# Antibody Fv variants against Group-specific protein

The binder covers a surface of Group-specific protein made of a short helix, the loop that follows it and neighbouring strands. Aromatic side chains and a proline lie there among polar and charged residues. All structures and binding changes described here are computed predictions, not experimental observations.

Target sequence: MLKVQIDETEFQRLCRDRIADLVKEVEAELVFWDSAELKKRTCMSWNTIQELFFFDPRFPKRKIGSKWYFPARETRRFLEQWLIEQPML

Starting Fv: VH: QVQLVQSGAEVKKPGSSVKVSCKASGYTFTSYLISWVRQAPGQGLEYLGYIDPGFDMKNYNEKFKGRVTITADKSTSTAYMELSSLRSEDTAVYYCARFLEERGVFTGLDVWGQGTMVTVSS VL: DVVMTQSPLSLPVTLGQPASISCRSSQSLLYGNGDNALNWFQQRPGQSPRRLIYKVSDRDSGVPDRFSGSGSGTDFTLKISRVEAEDVGVYYCMQQRHLPKTFGQGTKLEIK

Here is the predicted structure of the unmutated complex.
Amino acid sequence: MLKVQIDETEFQRLCRDRIADLVKEVEAELVFWDSAELKKRTCMSWNTIQELFFFDPRFPKRKIGSKWYFPARETRRFLEQWLIEQPML
Amino acid sequence: QVQLVQSGAEVKKPGSSVKVSCKASGYTFTSYLISWVRQAPGQGLEYLGYIDPGFDMKNYNEKFKGRVTITADKSTSTAYMELSSLRSEDTAVYYCARFLEERGVFTGLDVWGQGTMVTVSS
Amino acid sequence: DVVMTQSPLSLPVTLGQPASISCRSSQSLLYGNGDNALNWFQQRPGQSPRRLIYKVSDRDSGVPDRFSGSGSGTDFTLKISRVEAEDVGVYYCMQQRHLPKTFGQGTKLEIK
């Protein structure tokens, strides 16, 4: 992981801003992601998702009627573990 | 009773197109995906691609890219496979089969249509 | 594409005797949870294929317990403990770990 070094005052400001953003996200936290949210959170195209992990049996996707739903916390955990498992090239 | 019923046999000339239908009954059509598989006479099985009718998610085997189009009509619970620029080697039985893969479940290709013979001859 | 190689391609068996079919993949079918995305299908003469086994070893509903599957990674086996007349047909392995899904060439089981 690459990080840009900045002075401590600027770092504290960025952290404070990020904490404020995270507090807002927690208050509006989604229980499930839909497909648009999954694409946003992974920064992946739908074709890439299909190729890489959509059919992984650990992926906690559920098809309810015509739509796919992804439990937010479990999906985040799965993706973090999945990424660790990918080959380093 | 869960069923996939396919359209009847077709005889086509090289260079033309064929569109095979696969009508689903006995389950909620948009709850499963539909795959297409073919089998040339005396040969094995070959995967063409799939569609999620409720989500319009598709994937095609690159071997057939540009020639295969898979679609679905939710109002009639029917999936379609169209193969263009037909060649004699496209002579085969074409099958639809449903699947659903979700957390902890491999449902693979559990229900198959009866097959549609497509013959390409001059 | 992932190549699935079956062996043997022709398998004559005496009624009541065991049969074994091998399937090898060109890439690992393993997921991080230990599951392998390997299925087995049976196609009786003149019929559509029928799923027998999914997830290497899980029998589909209505499949007799004389059918069993095993293996991991790249090497998989379908066994029939006692072959019956109704078992005549062609058996295919299929991987769904990698797109596109691919099948083995098929193994024709016959009663000799």

Binder residues are marked HC (heavy chain) or LC (light chain), and are numbered sequentially along each chain, not by an antibody scheme. Each step is compared with the reference, the best design up to that point.

## CDR-H2 against the helix and strands

If HC M57I were made, binding would probably be compromised. The methionine lies against target W46, Q50 and F54, whereas the variant cannot be placed reliably. A flexible, unbranched side chain may fit this site better than β-branched isoleucine. The starting design remains the reference.

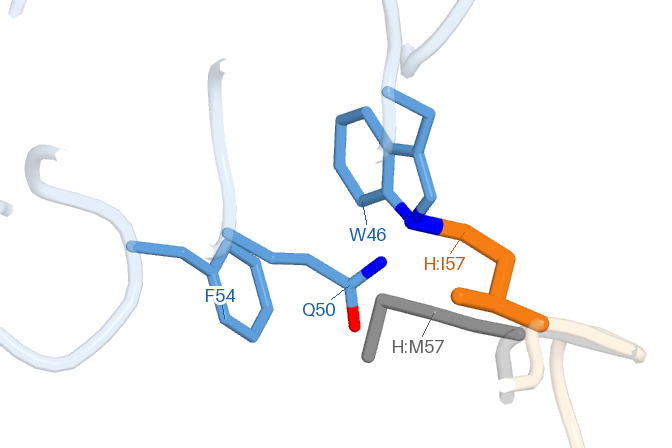
HC M57I beside target W46, Q50 and F54, with the old side chain gray, the new one orange and target residues blue. These views use one predicted model apiece and draw its polar contacts as dashes; only those that persist from model to model count as bonds in the text.

Between the reference and the HC D52A variant, the better predicted binder is the reference. The aspartate forms a salt bridge with target K63 and a hydrogen bond to target W68. The variant yields no trustworthy model, but alanine can supply neither interaction, which probably accounts for the loss.

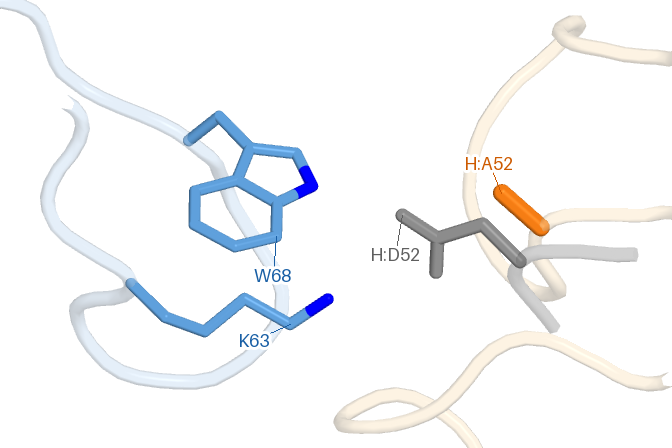
HC D52A with target K63 and W68.

## The target loop and adjoining helix

Introducing LC G34I increases predicted affinity. The CDR-L1 glycine has no stable contact, while isoleucine rests on target P57 and R58, plausibly adding nonpolar coverage of the loop.

Elsewhere, HC F55 gains target K67, HC E101 trades target F55 for W68, and HC G104 gains a backbone hydrogen bond to target K61. HC T30 stops touching target S66, and LC Y31 loses its hydrogen bond to the target F55 backbone. The variant becomes the reference.

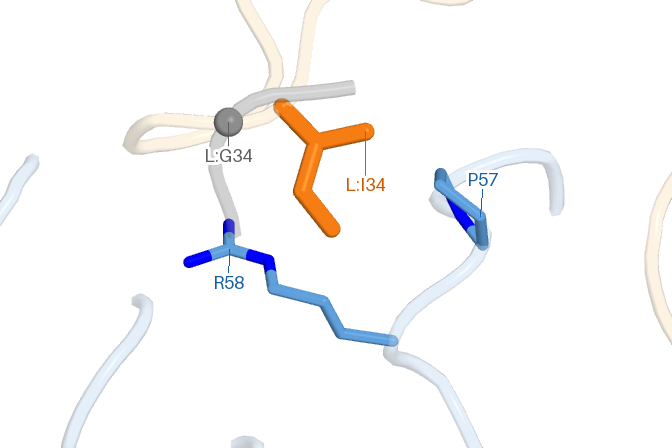
LC G34I with target P57 and R58.

With HC K58I, binding would probably improve. This CDR-H2 lysine makes a backbone hydrogen bond to target Q50. Isoleucine only grazes target N47 and Q50, and HC F55 loses its contact with target K67, so the contacts do not explain the gain. The edit is carried forward.

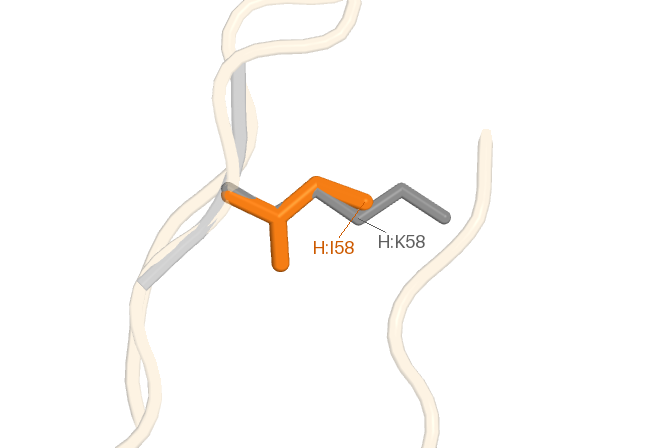
HC K58I, with no target residue near enough to be drawn.

Of the reference and the LC K101F variant, the variant is expected to bind better. The CDR-L3 lysine has no consistent partner, but phenylalanine meets target F55, which HC L33 and HC Y50 also touch. The added ring probably helps bury this hydrophobic side chain. The edit joins the reference.

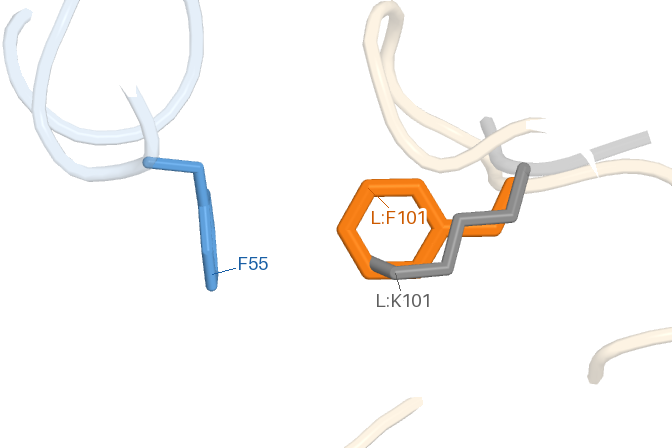
LC K101F with target F55.

## CDR-H3, L1 and H1 around the target loop

Introducing HC G104E lowers computed affinity. The CDR-H3 glycine's backbone hydrogen bond to target K61 gives way to packing and a salt bridge between glutamate and target R62. Neighbouring HC R103 escapes the like charge of target R62 but loses its backbone hydrogen bond to it. The backbone bonds appear to be worth more than the new ion pair, and glycine stays.

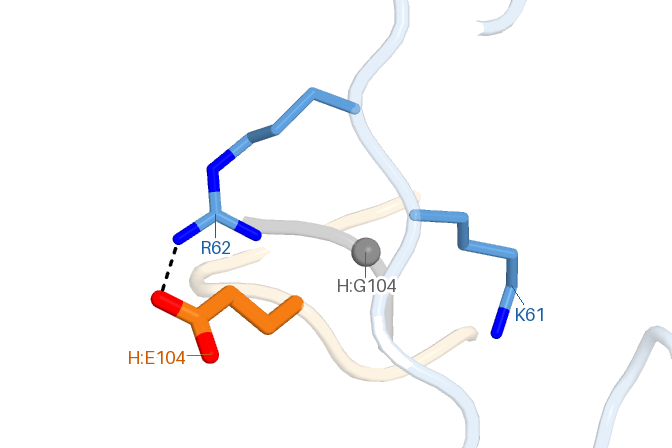
HC G104E with target K61 and R62.

If LC Y31H were made, binding would probably be much the same. The CDR-L1 tyrosine lies across target F55, D56 and P57. Histidine gives up the phenylalanine, keeps the others and hydrogen-bonds to target D56, while HC T30 regains target S66. The polar bond may offset the reduced packing. The reference keeps tyrosine.

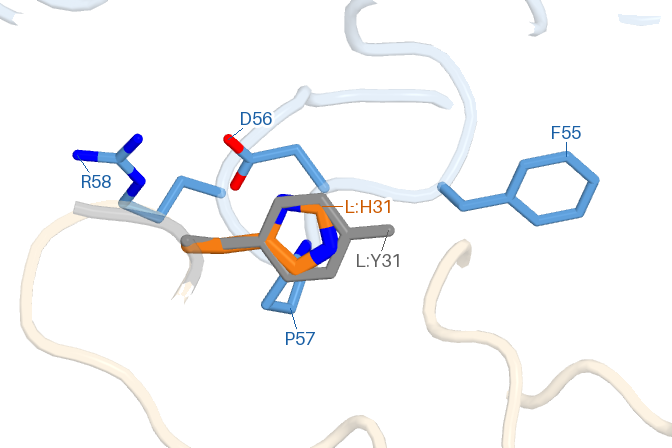
LC Y31H with target F55, D56, P57 and R58.

Between the reference and the HC L33I variant, neither is clearly the better predicted binder. Both isomers reach target F55 from CDR-H1, suggesting that either aliphatic shape serves. Leucine is retained.

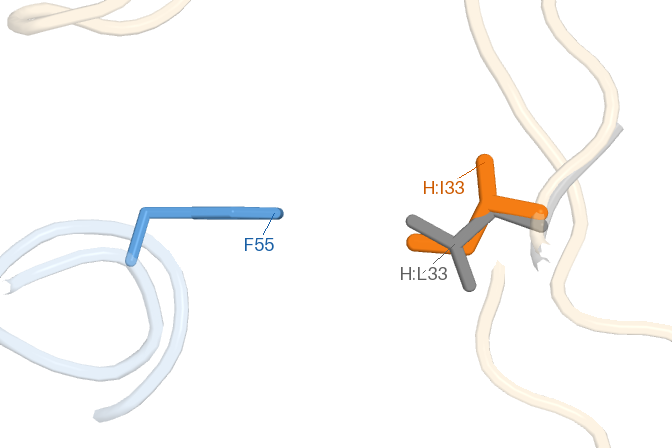
HC L33I with target F55.

Introducing HC V105Y decreases modelled affinity. Both valine and tyrosine touch target P57 from CDR-H3, and HC R103 no longer sits near the like charge of target R62. These contacts leave the decline unexplained, although the larger ring may be harder to accommodate. The edit is dropped.

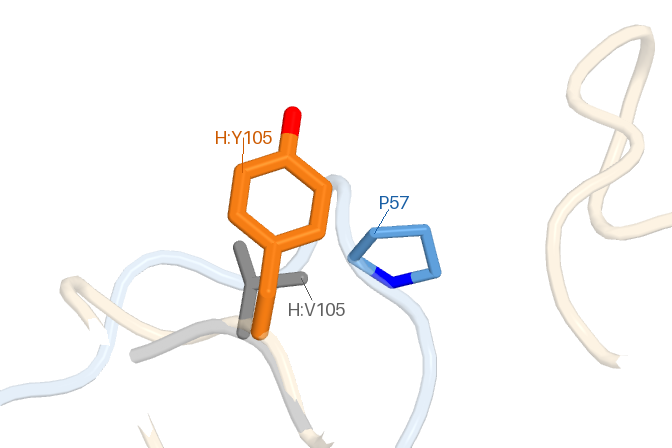
HC V105Y with target P57.

## CDR-L3 at the helix

With LC L99K, binding would probably be severely compromised. Leucine sits against target Q50 and E51, and the lysine variant has no dependable pose. Despite the nearby target glutamate, the site seems to prefer nonpolar packing to a positive charge.

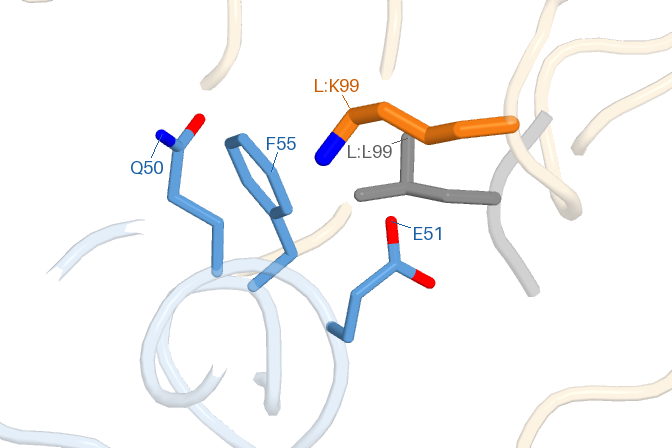
LC L99K with target Q50, E51 and F55.

Of the reference and the LC L99G variant, the reference is predicted to bind far better. Glycine loses the packing against target Q50 and E51 and makes no lasting contact in its place. Since no charge is introduced, this points to the value of the leucine side chain itself, which stays.

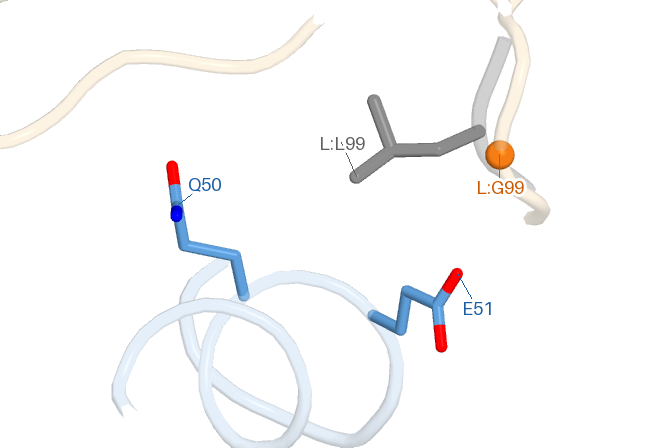
LC L99G with target Q50 and E51.

## Polar contacts of CDR-H2

Introducing HC Y50H leaves predicted affinity about unchanged. Like tyrosine, histidine hydrogen-bonds to target Q50 and touches target F55, so either polar ring appears adequate. HC T30 also picks up target S66, and HC I58 gains a backbone hydrogen bond to target Q50. The reference stands.

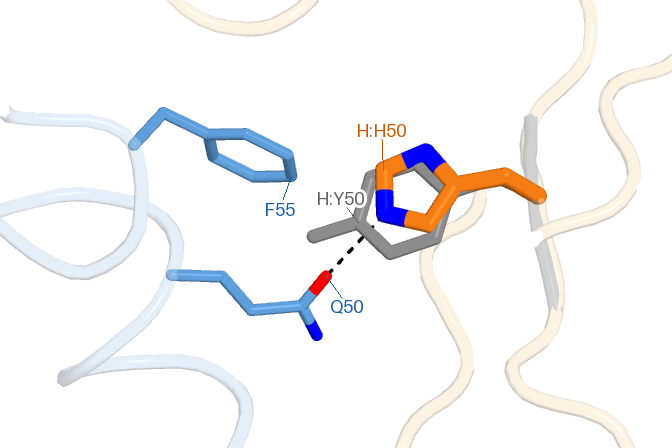
HC Y50H with target Q50 and F55, the old binder superimposed on the new pose.

If HC D52E were made, binding would probably be little affected. Glutamate preserves the salt bridge to target K63 and the hydrogen bond to target W68, and adds packing against both. Taken with the alanine result, this suggests that the carboxylate matters more than side-chain length. Aspartate is retained.

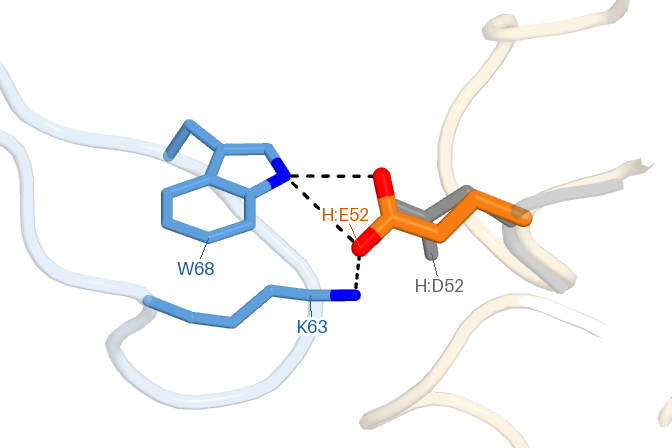
HC D52E with target K63 and W68.

## CDR-L1 and H1 beside target F55

Between the reference and the LC Y31R variant, the reference is by far the better predicted binder. Where tyrosine covers target F55, D56 and P57, arginine touches only the aspartate, without a salt bridge. The tolerated histidine also loses target F55, so the likelier cause is the loss of a ring against target P57. Tyrosine stays.

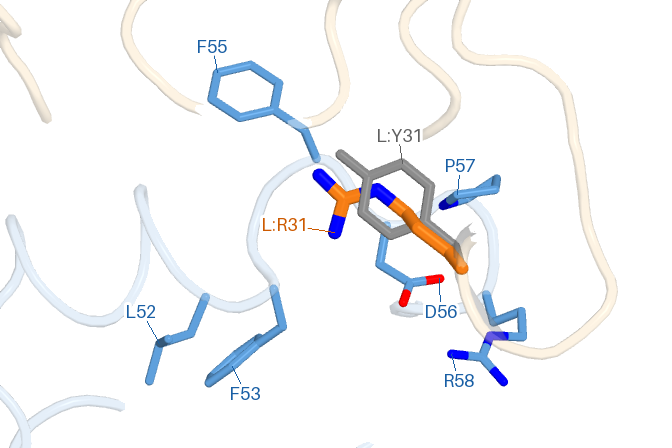
LC Y31R with target L52, F53, F55, D56, P57 and R58.

Introducing HC L33N sharply reduces computed affinity. Leucine's contact with target F55 disappears, asparagine finds no stable partner, and the binder shifts on the target. HC E101 moves from target W68 to F55 and forms a salt bridge with target K61, and HC I58 gains a backbone hydrogen bond to target Q50. HC R103 and HC G104 lose their backbone bonds to target R62 and K61. A polar amide probably suits the target's phenyl ring poorly, with effects that spread to CDR-H3. The edit is not kept.

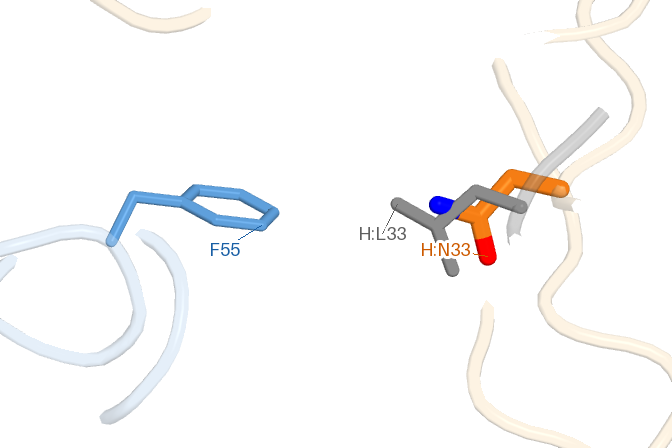
HC L33N with target F55.

## The whole interface

The best design is HC K58I + LC G34I + LC K101F. It is predicted to bind far better than the start, and its interface is modelled with moderate confidence.

Final Fv: VH: QVQLVQSGAEVKKPGSSVKVSCKASGYTFTSYLISWVRQAPGQGLEYLGYIDPGFDMINYNEKFKGRVTITADKSTSTAYMELSSLRSEDTAVYYCARFLEERGVFTGLDVWGQGTMVTVSS VL: DVVMTQSPLSLPVTLGQPASISCRSSQSLLYGNIDNALNWFQQRPGQSPRRLIYKVSDRDSGVPDRFSGSGSGTDFTLKISRVEAEDVGVYYCMQQRHLPFTFGQGTKLEIK

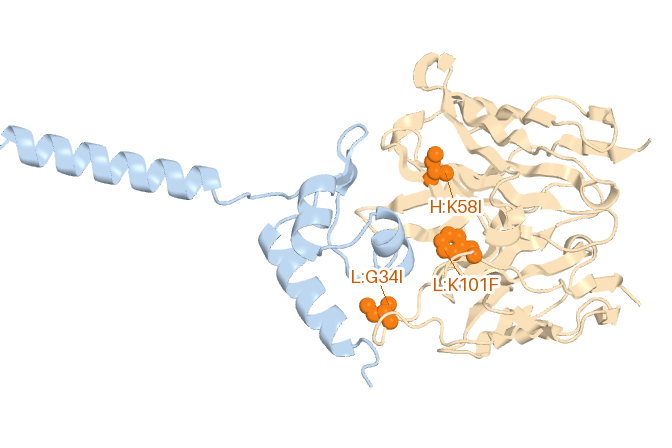
The final complex, with the target pale blue, the binder pale orange and side chains that differ from the start as orange spheres.

The predictions favor a binder that surrounds target F55 and P57 with nonpolar and ring-shaped side chains. Around target F55, this means leucine or isoleucine at HC 33, phenylalanine at LC 101, and a ring at HC 50 that also hydrogen-bonds to target Q50. Around target P57, it means isoleucine at LC 34, tyrosine or histidine at LC 31, and valine over tyrosine at HC 105.

Along the helix, they favor leucine at LC 99, methionine at HC 57 and, for unclear reasons, isoleucine over lysine at HC 58. Toward the strands, they favor a carboxylate at HC 52 for target K63 and W68, and glycine at HC 104 with the CDR-H3 backbone hydrogen bonds intact.

The changes most to avoid are asparagine at HC 33, arginine at LC 31, and lysine or glycine at LC 99. More generally, placing a charge beside an opposite one on the target weakens predicted binding here when it costs existing packing or backbone bonds.